# Antibody Fv variants against the basement membrane proteoglycan UNC-52

Target, basement membrane proteoglycan (unc-52) from Caenorhabditis elegans: KDRLMFAGDAEGVTISDIEERTIDRNTPFSFFKTGYLTFDGTTDGVAKYWRLPQRFLGDKVTAYGGKMEFEIEFSGSGHHSSEPMVVLKGNQNILVHRVRNQEHVLRSDSPVRITVETYETNYEQLNGAAATREDLLMVLADLDAFLIRATHVAHQTSTSLGDVSWEIAVDRYTPDGLALEVEQ

Starting Fv, numbered sequentially along each chain: VH: QVQLQQWGAGLLKPSETLSLTCAVYGGTFEGRYWTWFRQPPGKGLEWIGEIYHQGSTNYNPSLRGRVSISVDTSKKQFSLKLRSVNAADTAVYYCARGRYFMWFDSWGQGTLVTVSS VL: EIVLTQSPGTLSLSPGERATLSCRASQSVGWSYLAWYQQTPGQAPRLLIYGASHRATGIPDRFSGSGSGTDFTLTISRLEPEDFVVYFCQQYSWAPYTFGPGTKVDIK

Predicted starting complex, target first:
Amino acid sequence: KDRLMFAGDAEGVTISDIEERTIDRNTPFSFFKTGYLTFDGTTDGVAKYWRLPQRFLGDKVTAYGGKMEFEIEFSGSGHHSSEPMVVLKGNQNILVHRVRNQEHVLRSDSPVRITVETYETNYEQLNGAAATREDLLMVLADLDAFLIRATHVAHQTSTSLGDVSWEIAVDRYTPDGLALEVEQ
Amino acid sequence: QVQLQQWGAGLLKPSETLSLTCAVYGGTFEGRYWTWFRQPPGKGLEWIGEIYHQGSTNYNPSLRGRVSISVDTSKKQFSLKLRSVNAADTAVYYCARGRYFMWFDSWGQGTLVTVSS
Amino acid sequence: EIVLTQSPGTLSLSPGERATLSCRASQSVGWSYLAWYQQTPGQAPRLLIYGASHRATGIPDRFSGSGSGTDFTLTISRLEPEDFVVYFCQQYSWAPYTFGPGTKVDIK
């Protein structure tokens, strides 16, 4: 289980666009809220993402059937972003997770815990086509990028990321071998 | 290749509880939203509610006080209970397999439930 | 709640003709999360299109979908004898997930 706890350190997280170009390099993160990484960048019309560090990348096939969790909080107003909440890239493929009912789930100044189980049924290709199990396994086999949305509303003043974890599937078992149950 | 088979009593009197069960054969049970619909004769479909494989539920507000959906993962079955039925509950009931994005690629055969007056 | 309406209610056509079915939503359907189903009398629905424009597995290419926001279209490029059944749309952007009342495609 990989985890980011943000105890006064960004732990290798950066801000990027969806093409993984690092942006706003000169805007510092703050850690005033224990367990959170906070970024006070202004809205410039560019969708921004928390880019997770290398330890979340590489061969992550054992994460299939597990779950990822993180907390987000933002301050701002206006229409909700049309960008995906999670972006996984690997083996020249991109899969995304979009939050259902996001206008109801994601509200200003109200932290929320997002849980995404690592099954293809929670992901789409960028164009909206359904992800297959093979798509997800290929992405996980050589994961190149793991992005979490940082810009949630049109007129955002701050964004925070907290308590990021990715539970691997070694603690689970299915009859068809989708997940394995093992000790914790 | 997933198949859904449903069963339950099809004739009820007012105030009784509708109880239907859907069994899932083939395919993966995990990562899916197991869903119930109904279709009154000659009318459109109505989403009743869903249950995620680990037990969390979401119901149509129009039925919330009367409906419960449950899952038995060891048997790969999920069930619908609708309490205090009346004539307006007469419909064909369907179970279906969904994903997080709620479109439905596999459906049960349907069960006509008639509530006599 | 997002209310879906469909037009026409009945579409009378002959085999080989092109069918165009309309679905309109009372408010924007986010992400174009709209599906189309076919239903033969006495049978369960069959998924044709999801995400407004993506054909489900096994669906012939004569079925196509388009649209966004509040206006969506199902097109059947050349009607086959088995296509003379009921079609309905379903939105899944916002719970409760709702269905249109259906369009019956009748053989002329």

Every structure and binding outcome here was computed, not measured.

## Trial 1: Light 33 and 93

With tryptophan in place of light Tyr33 (CDR-L1) and isoleucine in place of light Ser93 (CDR-L3), the predicted grip on the target loosened sharply. The tyrosine had rested against target Glu124 and hydrogen-bonded to it, while the serine only grazed target Asn101. Losing the tyrosine hydroxyl was a plausible cause, but the edits came together and the variant could not be placed reliably. The starting design remained the current lead.

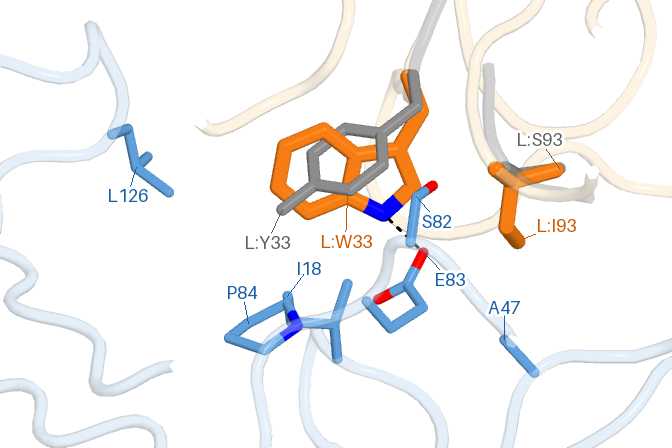
Light Tyr33 to tryptophan and Ser93 to isoleucine, with the old binder overlaid on the new pose, showing old side chains in gray, new ones in orange and target residues, including Ser82, Glu83 and Pro84, in blue. These views use one predicted model apiece and draw its polar contacts as dashes; the text counts only contacts that most of the models share.

## Trial 2: Heavy 50

The computed effect of glutamine in place of heavy Glu50 (CDR-H2) on binding was strongly negative, and the edit was dropped. The glutamate had formed a salt bridge with target Arg100. No dependable pose emerged, but glutamine keeps the size and removes the charge, which suggested that the ion pair mattered.

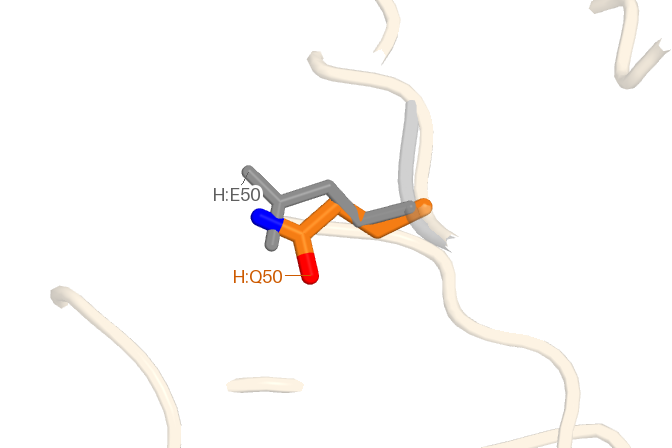
Heavy Glu50 to glutamine, with the old binder superposed on the new pose.

## Trial 3: Heavy 54

Next to the current lead, the variant with arginine in place of heavy Gln54 (CDR-H2) was predicted to bind slightly better, and it took over. The glutamine had scarcely reached target Glu117 and Arg172. The longer arginine lay against Glu117 and formed a salt bridge with it, though the like charge of Arg172 nearby may have limited the gain.

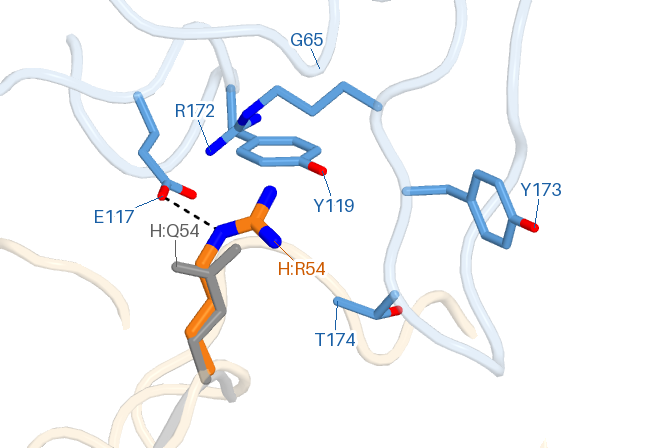
Heavy Gln54 to arginine, with target Glu117, Tyr119 and Arg172.

## Trial 4: Light 30 and 94

With threonine in place of light Gly30 (CDR-L1) and tyrosine in place of light Trp94 (CDR-L3), the modelled grip tightened slightly, and both edits were kept. Light 30 made no persistent target contact before or after. At light 94, the tryptophan had leaned on target Glu103 and His104, whereas the smaller ring settled against target Asn101. Heavy Met102 also came to rest on target Arg100. The ring swap looked the likelier contributor, but it was not tested alone.

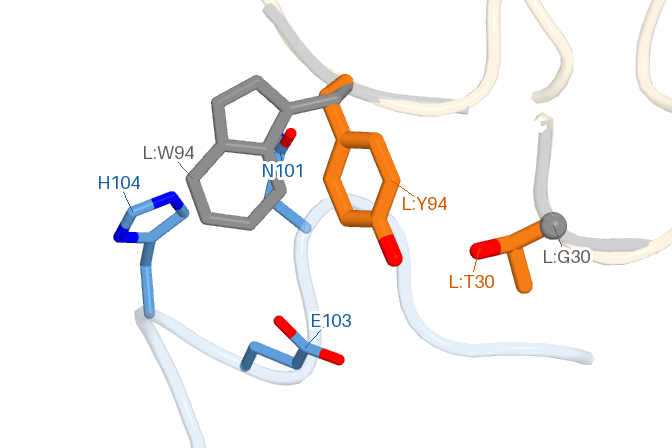
Light Trp94 to tyrosine and Gly30 to threonine, with target Asn101, Glu103 and His104.

## Trial 5: Heavy 31 and 53

Methionine in place of heavy Gly31 (CDR-H1) and isoleucine in place of heavy His53 (CDR-H2) had a large negative effect on predicted binding, so neither was retained. The glycine backbone had hydrogen-bonded to target Thr121, and the histidine had sat against target Tyr119. A new side chain may have crowded that close backbone approach, or a branched residue may have substituted poorly for a flat ring. The pose was too uncertain to tell.

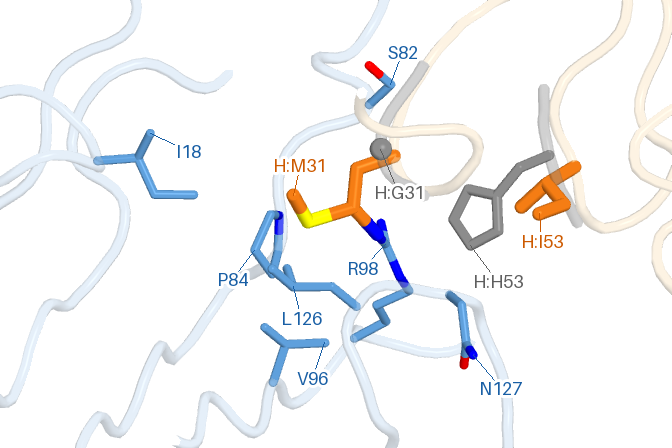
Heavy Gly31 to methionine and His53 to isoleucine, with the old binder overlaid on the new pose beside target Val96, Arg98 and Leu126.

## Trial 6: Heavy 100 and 102, light 95

A variant with serine in place of heavy Tyr100, glutamate in place of heavy Met102 (both CDR-H3) and lysine in place of light Ala95 (CDR-L3) was expected to bind far worse than the current lead, and was set aside.

The tyrosine had nestled among target His97, Arg100 and Asn122. Its backbone hydrogen-bonded to target Arg100 and Thr121, and its hydroxyl to the Arg100 backbone. The methionine had also touched that arginine, and the alanine backbone had bonded to target Asn101. Serine could hardly fill the ring's space, but with simultaneous edits and no trustworthy pose, the cause stayed open.

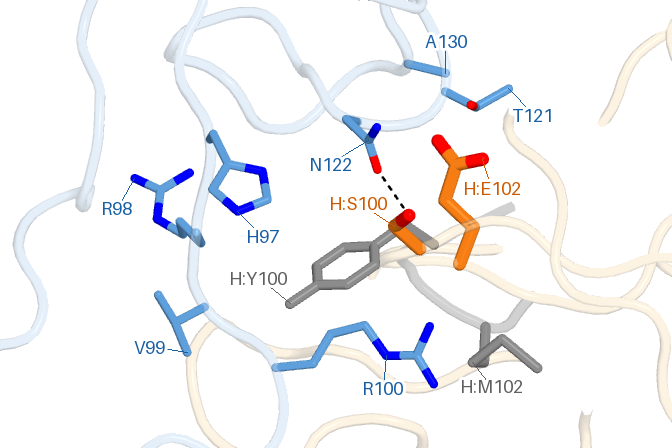
Heavy Tyr100 to serine and Met102 to glutamate, with target His97, Arg100, Thr121 and Asn122.

## Trial 7: Heavy 100 and 102

With threonine in place of heavy Tyr100 and glutamate in place of heavy Met102, the computed grip loosened greatly, and the current lead stood. Threonine still hydrogen-bonded to target Arg100 and Thr121 and added a bond to Asn122, while the glutamate formed a salt bridge with Arg100.

Their neighbours shifted, however. Heavy Phe101 left target Asn122 and Tyr123 for Val99 and Arg100, heavy Tyr33 also closed on Arg100, and heavy Arg99 lost its bond to the target Ala131 backbone. The new contacts apparently could not compensate for the missing ring and altered CDR-H3 packing, although neither edit could be blamed alone.

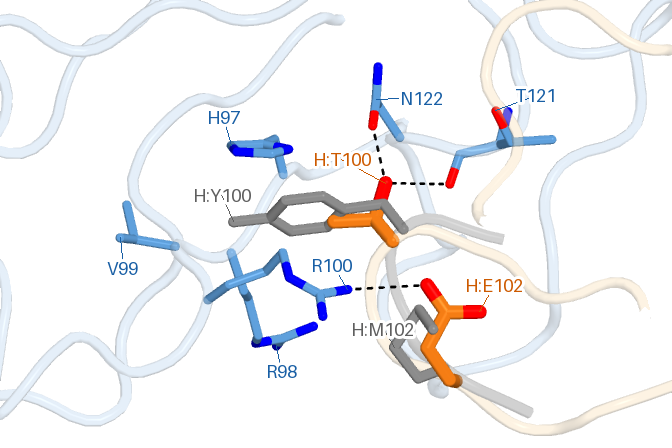
Heavy Tyr100 to threonine and Met102 to glutamate, with target Val99, Arg100, Thr121 and Asn122.

## Trial 8: Heavy 33

The predicted effect of phenylalanine in place of heavy Tyr33 (CDR-H1) on binding was severely negative, and the edit was discarded. The tyrosine had only brushed target Arg100 and Asn122, and the variant had no reliable placement, so the contacts did not explain the loss. Since only the hydroxyl was removed, that group may have helped organize this polar patch.

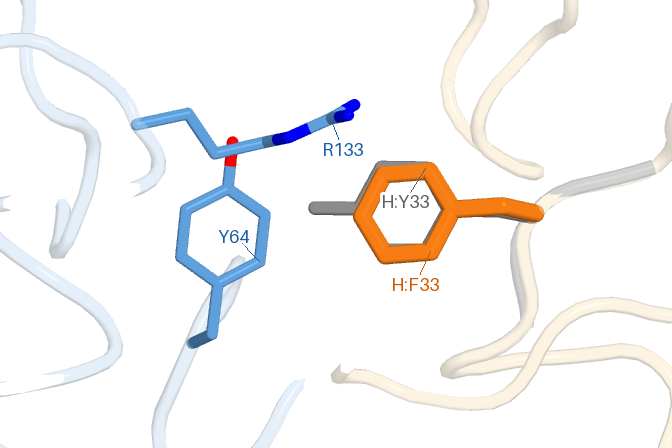
Heavy Tyr33 to phenylalanine, with the old binder superposed on the new pose beside target Tyr64 and Arg133.

## Trial 9: Light 94

Compared with the current lead, the variant with alanine in place of light Tyr94 was modelled as binding far worse, so the tyrosine stayed. Its ring had lain against target Asn101, and the alanine complex was poorly defined. Both tryptophan and tyrosine had supported an interface, suggesting that a methyl group offered too little surface here.

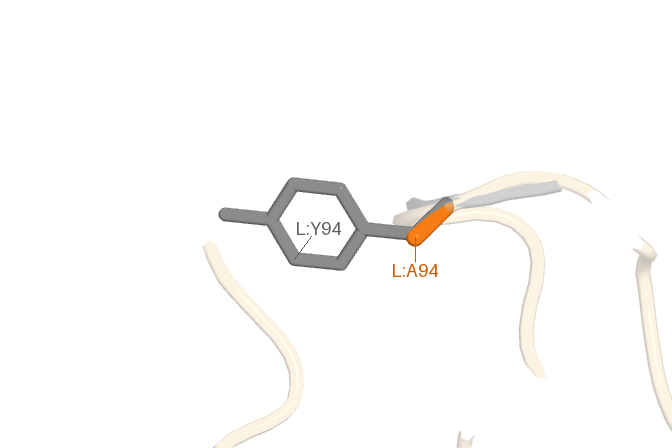
Light Tyr94 to alanine, with the old binder overlaid on the new pose.

## Trial 10: Heavy 101 and 102, light 95

With tyrosine in place of heavy Phe101, glutamine in place of heavy Met102 and threonine in place of light Ala95, the predicted grip tightened slightly, and all three were carried forward.

The new ring kept contact with target Tyr123 and Glu124 and traded packing against Asn122 for Arg98. Its hydroxyl added hydrogen bonds to target His97 and the Arg98 and Asn122 backbones. The glutamine touched target Arg100 more lightly than methionine had, and the threonine preserved the backbone bond to target Asn101. The added hydroxyl offered a reasonable explanation, though no variant isolated it.

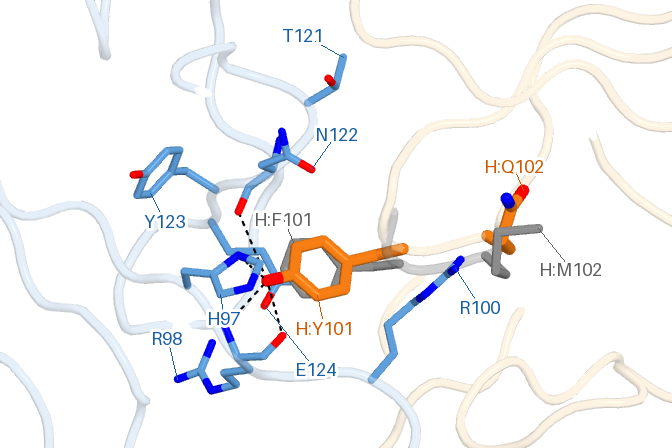
Heavy Phe101 to tyrosine and Met102 to glutamine, with target His97, Arg98, Arg100 and Asn122 through Glu124.

## Trial 11: Heavy 32

The effect of tryptophan in place of heavy Arg32 (CDR-H1) on computed binding was positive, and this variant became the current lead. Both residues lay against target Thr121, and the contacts changed elsewhere. Heavy Tyr33 and Tyr52 gained hydrogen bonds to target Asn122, and heavy His53 settled against target Tyr119.

In exchange, heavy Arg99 and Tyr101 lost their bonds to the backbones of target Glu120 and Asn122, respectively, and light His54 came away from target Gly128. The broad indole may have seated the neighbouring heavy loops more favorably.

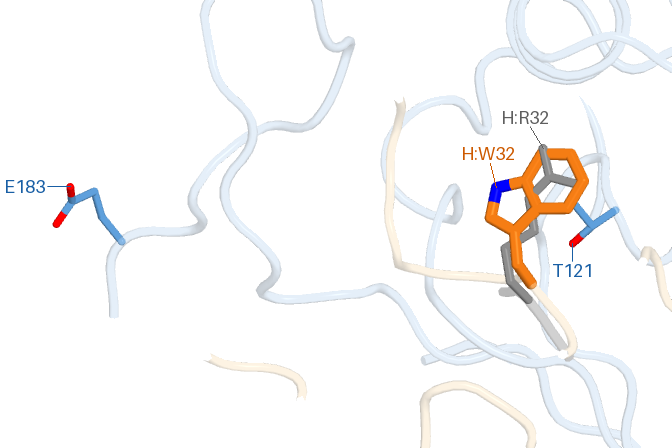
Heavy Arg32 to tryptophan, with target Thr121 and Glu183.

## Trial 12: Heavy 99

Next to the current lead, the variant with glutamine in place of heavy Arg99 (CDR-H3) was predicted to bind about equally well, and was not adopted. Glutamine stayed against target Thr121 but lacked the bond to the Ala131 backbone, and light Tyr97 lost its bond to target Arg100. Meanwhile, heavy Thr28 reached target Glu183 and Gln184, and heavy Glu30 reached target Leu180. The positive charge at heavy 99 therefore seemed dispensable.

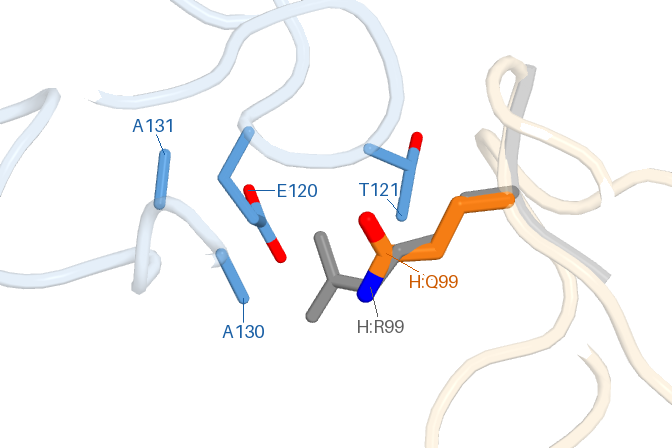
Heavy Arg99 to glutamine, with target Glu120, Thr121, Ala130 and Ala131.

## Trial 13: Heavy 99, 100 and 102

With glutamine in place of both heavy Arg99 and Tyr100, and tyrosine in place of heavy Gln102, the modelled grip loosened drastically, leaving the current lead unchanged. Heavy Gln99 again kept only its contact with target Thr121. Heavy Gln100 held on to target His97, Thr121 and Asn122 and bonded to the Arg98 backbone, but let go of Arg100, which heavy Tyr102 now touched and hydrogen-bonded.

Heavy Tyr101 regained target Asn122 and heavy Arg54 reached target Val182, while the contacts gained in trial 11 disappeared. Because the heavy 99 edit alone had been neutral, suspicion fell on the other two, particularly the loss of the ring at heavy 100.

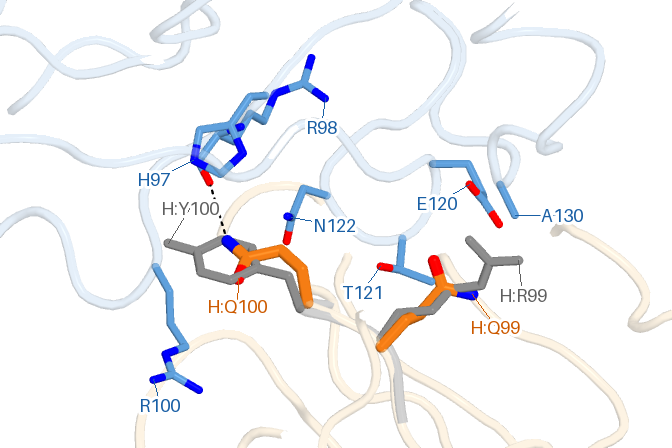
Heavy Tyr100 and Arg99 each changed to glutamine, with target His97, Arg98, Arg100, Thr121 and Asn122.

## Trial 14: Light 31

The predicted effect of isoleucine in place of light Trp31 (CDR-L1) on binding was roughly neutral, and the tryptophan was kept. The indole had covered target Ser82, Arg98 and Gln102 and hydrogen-bonded to the Ser82 backbone, whereas isoleucine retained only Arg98. Heavy Tyr52, heavy His53 and light Tyr97 also lost contacts with target Asn122, Tyr119 and Arg100, respectively. New packing and hydrogen bonding between heavy Glu30 and target Tyr173 may have offset those losses.

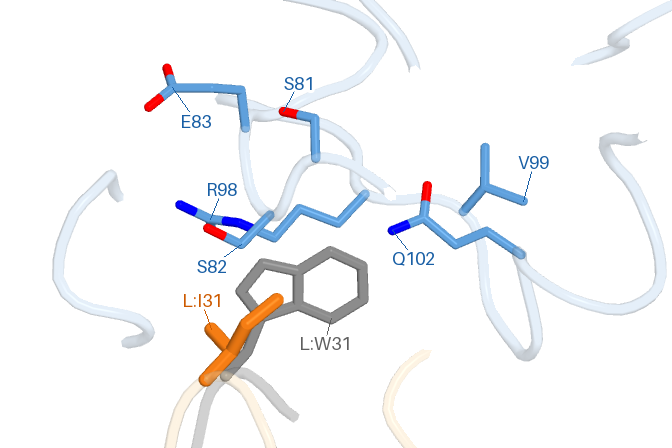
Light Trp31 to isoleucine, with target Ser82, Arg98 and Gln102.

## What the predictions favored

The best design overall was the trial 11 variant, predicted to bind far better than the start, with a confidently modelled interface. It carried heavy Trp32, Arg54, Tyr101 and Gln102, and light Thr30, Tyr94 and Thr95.

Its sequence: VH: QVQLQQWGAGLLKPSETLSLTCAVYGGTFEGWYWTWFRQPPGKGLEWIGEIYHRGSTNYNPSLRGRVSISVDTSKKQFSLKLRSVNAADTAVYYCARGRYYQWFDSWGQGTLVTVSS VL: EIVLTQSPGTLSLSPGERATLSCRASQSVTWSYLAWYQQTPGQAPRLLIYGASHRATGIPDRFSGSGSGTDFTLTISRLEPEDFVVYFCQQYSYTPYTFGPGTKVDIK

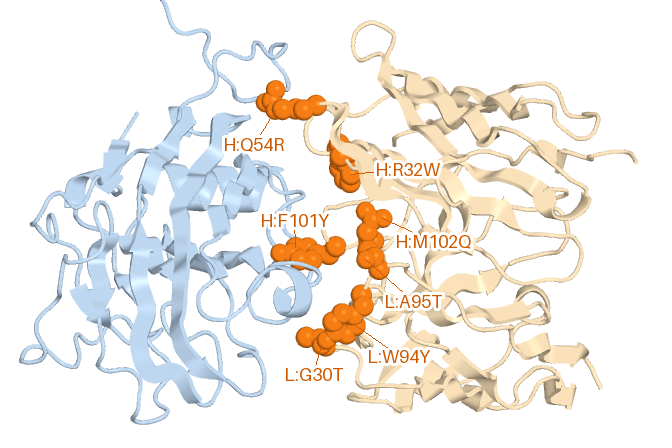
The whole final complex, with the target in pale blue, the binder in pale orange and side chains that differ from the start as orange spheres.

The predictions favored a binder centred on the target loops around Arg100 and Tyr119 to Glu124. Tyrosines at heavy 100 and 101 supplied both ring packing and hydrogen bonds there, supported by tryptophan at heavy 32 and tyrosine at heavy 33. Complementary charges suited two sites: an acid at heavy 50 for target Arg100 and, more modestly, arginine at heavy 54 for target Glu117. Light 94 called for an aromatic ring beside target Asn101 and Glu103. Heavy Trp103, light Tyr50 and light His54 covered the target loop from Asn127 to Ala130, but were never varied.

Heavy 99 tolerated glutamine, and light 31 tolerated isoleucine. The predictions argued against neutralizing heavy 50, removing the hydroxyl at heavy 33 or cutting light 94 back to alanine. On the less direct evidence of combined edits, they also favored leaving heavy Gly31, heavy His53, light Tyr33 and especially heavy Tyr100 alone.